# Shaping an antibody to the helical face of a DUF1904 protein

The surface this antibody Fv covers is mostly helical, mixing small nonpolar side chains with threonines, glutamates and tyrosines. It belongs to a DUF1904 domain-containing protein from an unclassified Catenovulum.

Target sequence: MPHLRLYAVSEAVAETLSETLLPELAQLTQSPLEDYNIQLIQSQFYQAGQKSQGNPQVEVLWFERALHIQNKCAKAITNALLPYYENTDIQVAFTVIGHKQYYINGEHF

Starting antibody: VH: EVQLQQSGAELVRPGASVKLSCTASGFTFTDYYMHWVKQRPEQGLEWIGRIYPKLGTTRYAPKFQDKATITADTSSNTAYLQLSSLTSEDTAVYYCTRGDPPPQLSFGYWGQGTTLTVSS VL: DIQMTQTTSSLSASLGDRVTISCRASQDIGNWLNWYQQKPDGTVKLLIYYASKLQSGVPSRFSGSGSGTDYSLTISNLEQEDIATYFCQQDDKFPFTFGGGTKLEIK

All structures and outcomes here come from computational predictions of the interface, and none is measured. Numbering runs sequentially along each chain. Antibody residues are marked heavy or light, and unmarked residues are the target's. Each step mutates the parent sequence, meaning the best design so far.

## The heavy-chain loops and their light-chain neighbors

Q: In step 1, would heavy Y52T, T57V, D100T and P103V be expected to raise or lower binding?

A: Lower it sharply, most likely, and no reliable pose emerges. In the parent, heavy Y52 rests on E19 and T20, heavy T57 hydrogen-bonds to E19, and heavy P103 meets Y84. Valine cannot supply that hydrogen bond, though any of the four mutations could contribute.

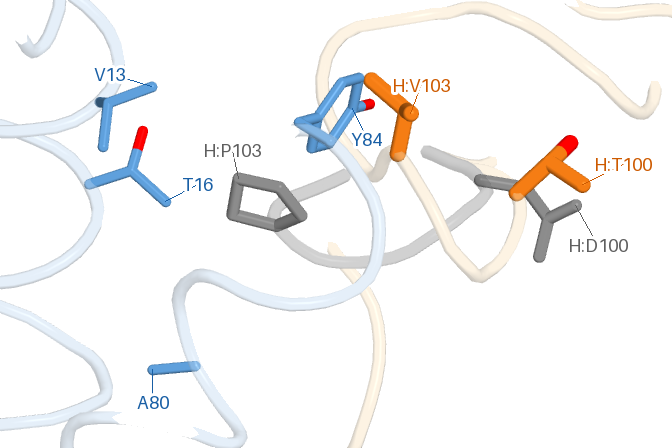
Heavy P103V and D100T overlaid on the parent's pose near V13, T16, A80 and Y84, with old side chains gray, new ones orange and target residues blue. These views use one predicted model apiece and draw its polar contacts as dashes; only those that persist from model to model count as bonds in the text.

Q: Does step 2, heavy Y52F, P102N and L105N with light K93R, reduce the hold on the target?

A: Yes, the predicted hold is greatly reduced, and the model cannot place the antibody with confidence. Heavy L105 normally covers A12, V13 and T16, a largely nonpolar patch that may suit asparagine poorly.

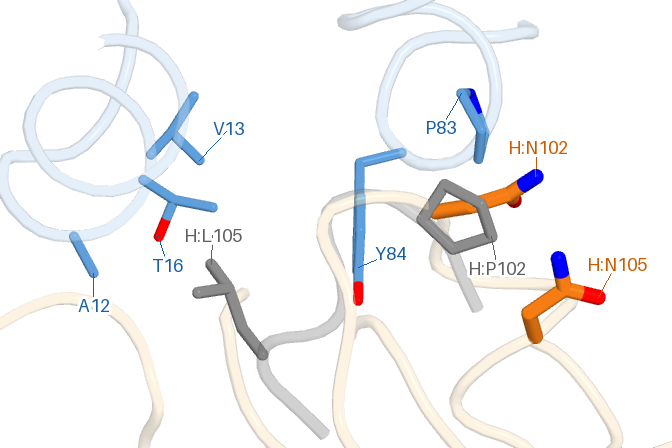
Heavy L105N and P102N overlaid near A12, V13, T16, P83 and Y84.

Q: Is step 3, heavy Y33K, Y52G and T57S with light F96V, a gain, a loss or neutral for binding?

A: A large predicted loss, with the pose uncertain. Heavy Y33 and Y52 together cover T16, E19 and T20, and removing both rings plausibly leaves that stretch unsupported.

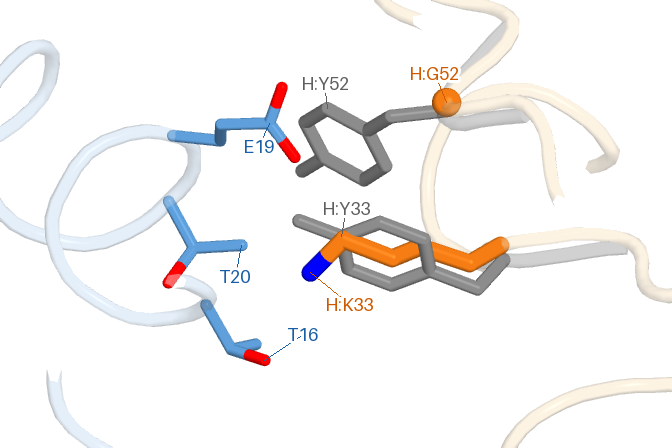
Heavy Y33K and Y52G overlaid near T16, E19 and T20.

Q: Can step 4, light W32F and D92N, out-bind the parent sequence?

A: Yes, by a wide predicted margin, and it becomes the parent. Light F32 reaches S10, V13, Y84 and Y85 as tryptophan does, and light N92 keeps the backbone hydrogen bond to A12, while heavy P101 loses its bond to Y84. These contacts do not explain the gain. A smaller ring may fit better, or removing a negative charge near E11 may help.

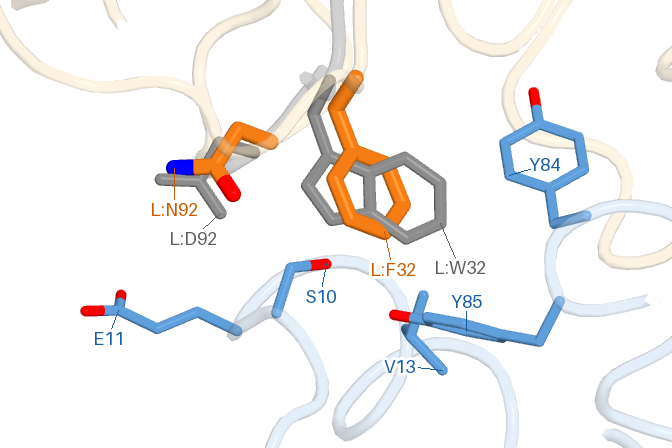
Light W32F and D92N beside S10, E11, V13, Y84 and Y85.

Q: With step 5, heavy R50T, Y52K and L105Y plus light Y49V, does the antibody hold on any differently?

A: Yes, it is predicted to lose much of its hold, and no dependable pose remains. Heavy R50 hydrogen-bonds to T16 in the parent. Threonine may be too short to do so, and tyrosine may crowd heavy L105's place against A12, T16 and Y84.

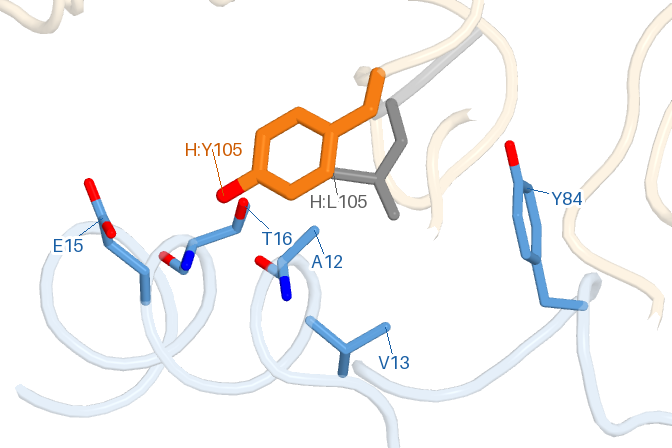
Heavy L105Y overlaid near A12, V13, E15, T16 and Y84.

## The loops around Y84 and the facing helix

Q: In step 6, would light F32M be expected to raise or lower binding?

A: Raise it, most likely, so the mutation is carried forward. Methionine keeps S10 and Y84 but gives up V13 and Y85, while light N92 gains a backbone hydrogen bond with E11. The flexible side chain may let the neighboring loop settle closer.

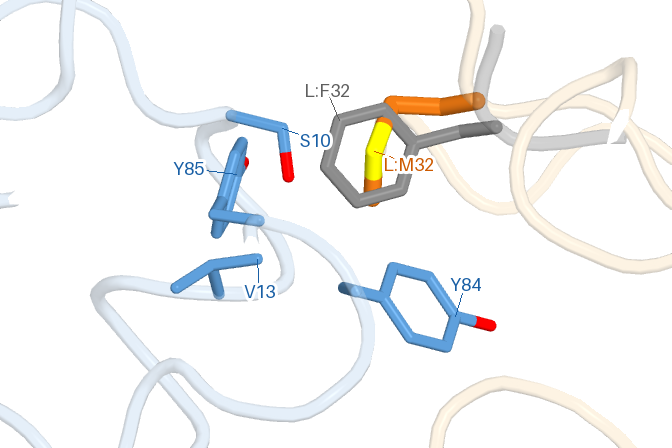
Light F32M beside S10, V13, Y84 and Y85.

Q: Does step 7, heavy P103N, weaken the hold?

A: Yes, the modelled hold is weaker. Proline lies against Y84, whereas asparagine only grazes P83. Heavy L105 picks up Y84, but heavy P101 leaves P83 and heavy S106 loses its hydrogen bonds to Y84. Proline's rigid ring probably helps position the whole loop.

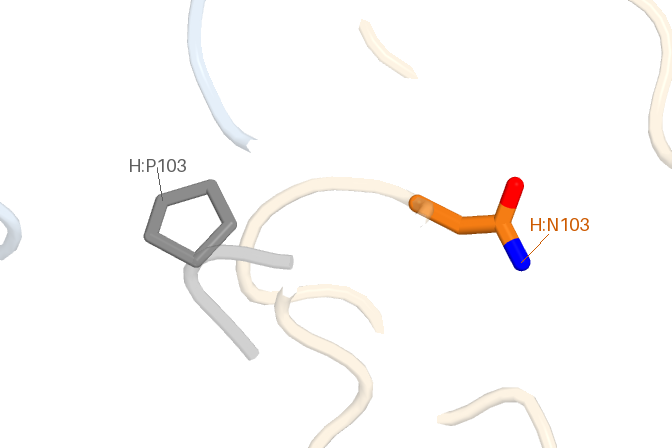
Heavy P103N, with the earlier antibody overlaid on the new pose and no target residue near enough to draw.

Q: Is step 8, heavy Y33N with light N31Q, K93R and F96Y, a gain, a loss or neutral?

A: A large computed loss, without a trustworthy pose. Asparagine probably cannot span T16 and T20 as heavy Y33 does. The parent's contacts from light K93 to E11 and light F96 to A12 may also suffer.

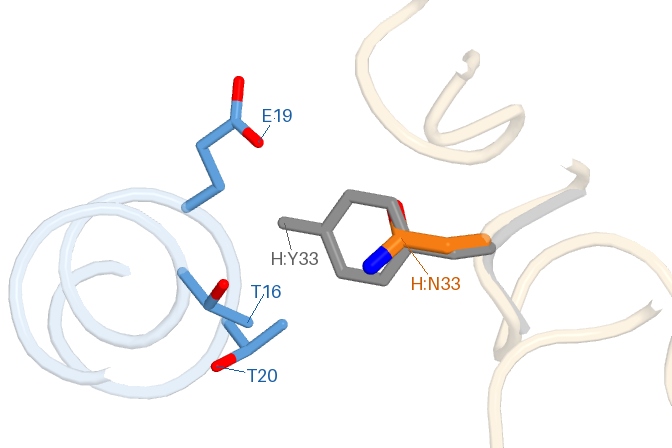
Heavy Y33N overlaid near T16, E19 and T20.

Q: Can step 9, heavy L55K with light M32R, N34R and Y50T, out-bind the parent?

A: No, it is predicted to fall far short, and its placement is unresolved. Light M32, N34 and Y50 all border Y84. Adding two charges and removing a ring there probably disrupts the packing around that tyrosine.

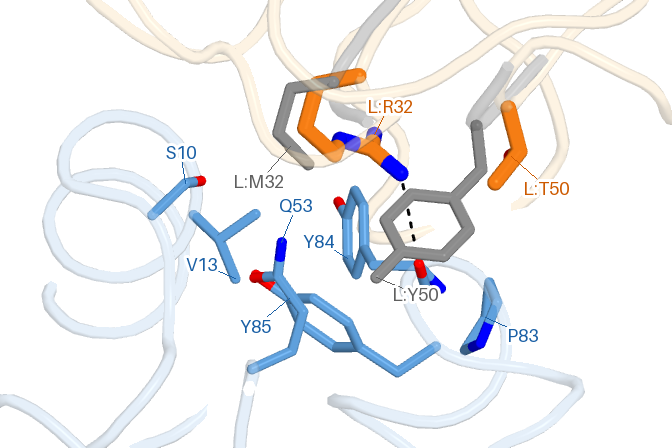
Light M32R and Y50T near S10, V13, Q53, P83, Y84 and Y85.

Q: Does step 10, heavy T57S, L105I and S106R with light F96S, change the hold?

A: Yes, the expected hold drops steeply, and the pose becomes uncertain. Heavy S106 hydrogen-bonds to Y84 in the parent, where a long arginine may not fit. Light F96S also removes the ring that meets A12.

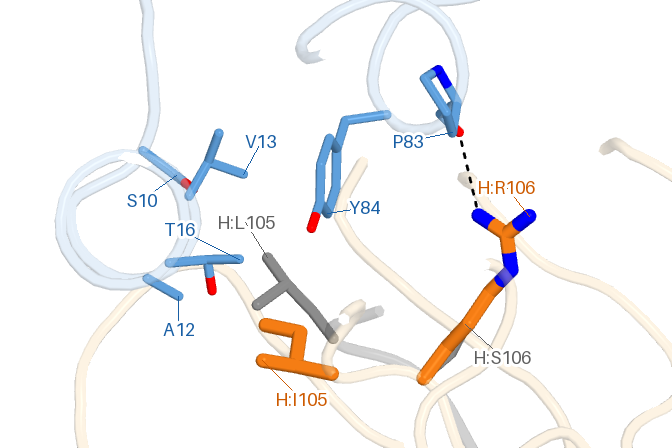
Heavy L105I and S106R near S10, A12, V13, T16, P83 and Y84.

Q: In step 11, would heavy Y52F and P102N with light M32I and D91A raise or lower binding?

A: Lower it, the model suggests. Both heavy replacements keep their contacts, but light I32 only brushes S10 and V13, and light A91 cannot make aspartate's hydrogen bond to Y84. Light N92 also loses its bonds to S10 and E11. These losses apparently outweigh new contacts, including a salt bridge from heavy R50 to E15.

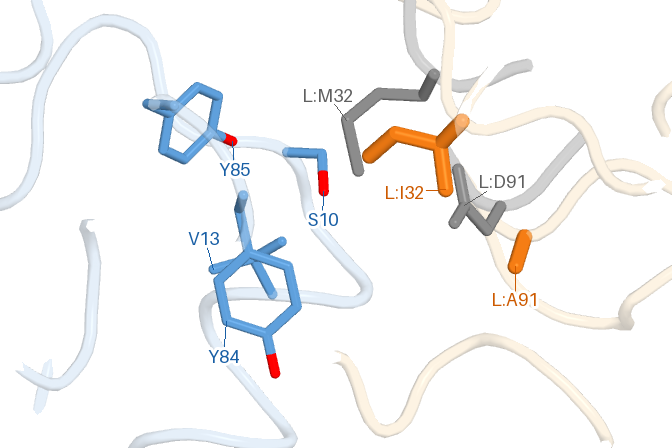
Light M32I and D91A beside S10, V13, Y84 and Y85.

Q: Does step 12, heavy P101I and P103F with light G30Y and K53N, reduce the hold?

A: Yes, the computed hold is much reduced. Heavy F103 reaches T16 and T20, and light Y30 forms a hydrogen bond with Q53. However, heavy I101 leaves Y84, heavy Y33 and Y52 leave T20, and heavy R50 loses its bond to T16. The bulky new ring may displace established contacts.

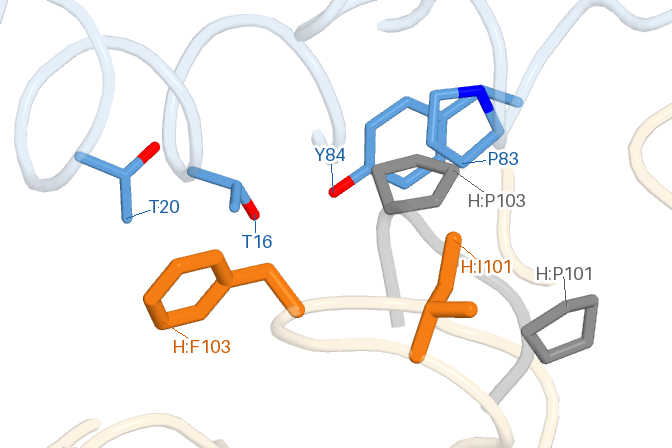
Heavy P103F and P101I near T16, T20, P83 and Y84, with the earlier antibody overlaid on the new pose.

## The helix from E11 to T20 and the adjoining rim

Q: Is step 13, heavy T57K and L105I with light M32W and F94N, a gain, a loss or neutral?

A: A large predicted loss, with no settled pose. The mutations replace heavy T57's hydroxyl at E19 and light F94's ring over A12 and E15. Tryptophan at light 32 allows a pose in the starting antibody, so it is unlikely to be the whole cause.

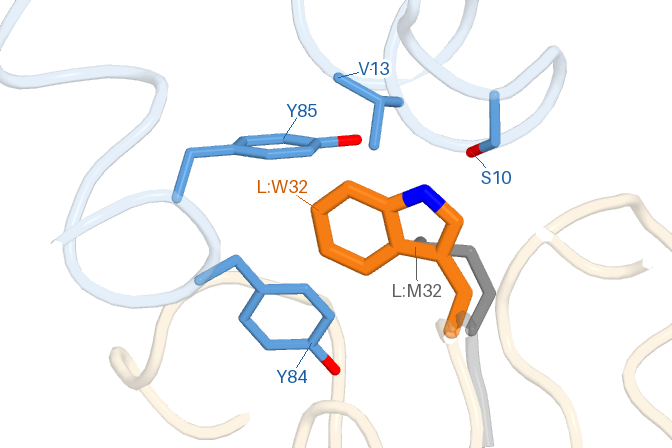
Light M32W overlaid near S10, V13, Y84 and Y85.

Q: Can step 14, heavy Y33L with light G30N, N34L and Y49R, out-bind the parent?

A: No, it falls far short in the prediction, which finds no convincing pose. Leucine may cover T16 and T20 less well than heavy Y33, and arginine may be a poor substitute for light Y49 against P83 and Y84.

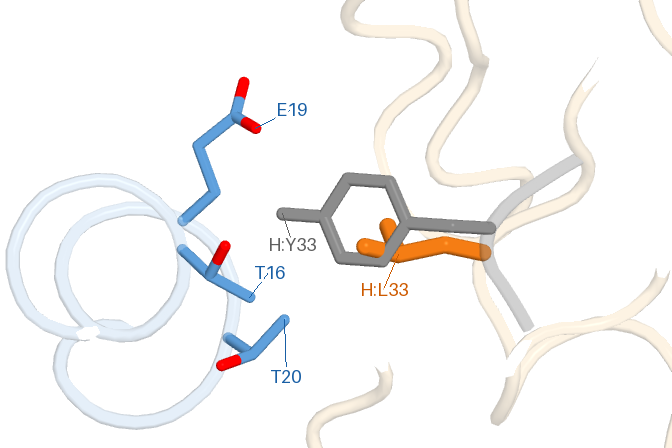
Heavy Y33L near T16, E19 and T20.

Q: Does step 15, light F94L, change the hold?

A: Not really. Predicted binding is about the same, and the parent stays. Leucine keeps A12 but lets go of E15, and light F96 leaves A12. Heavy Y33 gains a bond to the T16 backbone and heavy L55 reaches P23, perhaps compensating.

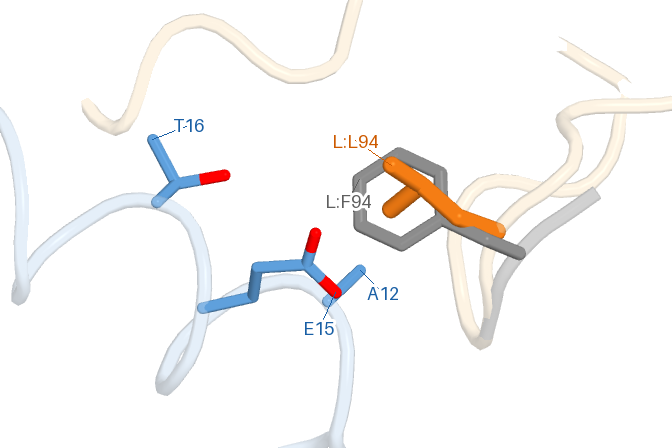
Light F94L beside A12, E15 and T16.

Q: In step 16, would heavy Y33F, Q104L and F107L with light M32F be expected to raise or lower binding?

A: Raise it, most likely, and all four are kept. Heavy L104 lies against P83 and Y84, where glutamine makes no lasting contact. Heavy F33 trades its hydrogen bond to E19 for packing, light F32 regains V13, and heavy L107 stays off the target. The heavy prolines shift, with heavy P102 reaching T20 and heavy P103 reaching L17 and A80. Broader nonpolar contact may explain the gain, but no mutation is tested alone.

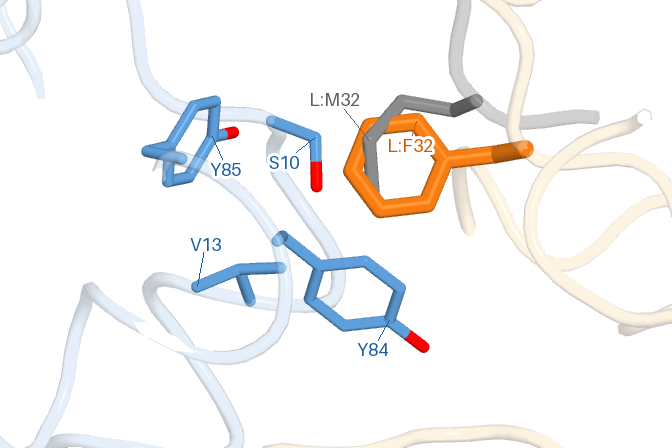
Light M32F beside S10, V13, Y84 and Y85.

## The whole interface

The best design is that of step 16, predicted with a confident interface to bind far better than the start. It carries heavy Y33F, Q104L and F107L with light W32F and D92N.

Final antibody: VH: EVQLQQSGAELVRPGASVKLSCTASGFTFTDYFMHWVKQRPEQGLEWIGRIYPKLGTTRYAPKFQDKATITADTSSNTAYLQLSSLTSEDTAVYYCTRGDPPPLLSLGYWGQGTTLTVSS VL: DIQMTQTTSSLSASLGDRVTISCRASQDIGNFLNWYQQKPDGTVKLLIYYASKLQSGVPSRFSGSGSGTDYSLTISNLEQEDIATYFCQQDNKFPFTFGGGTKLEIK

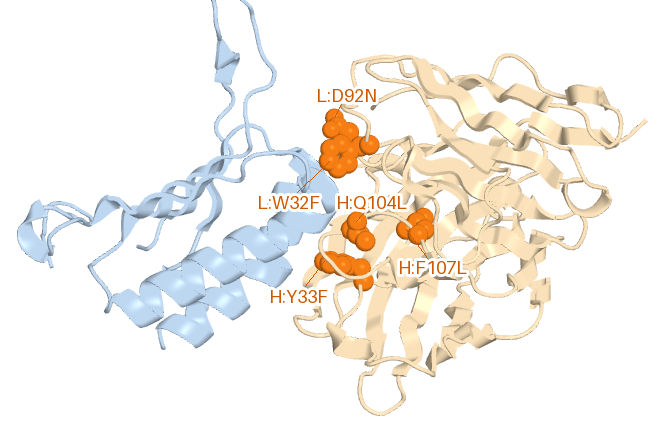
The final complex, with the target pale blue, the antibody pale orange and side chains that differ from the start as orange spheres.

The predictions favor nonpolar cover for this helical face: proline at heavy 103, leucines at heavy 104 and 105 around Y84, and aromatic rings at heavy 33 and 52 over E19 and T20. Light 32 suits methionine or phenylalanine, and light 94 accepts phenylalanine or leucine.

The favored design also supplies partners for the glutamates. Heavy R50 and T57 meet E19, heavy R59 meets E15, light K93 meets E11, and light K53 meets E86. Neutral light N92 bonds through its backbone to A12, and light Y50 bonds to the backbone of Y84.

The predictions argue against asparagine at heavy 103. Less firmly, since these mutations come in groups, they discourage losing the heavy 33 or 52 ring, replacing heavy L105, and crowding Y84 with arginines.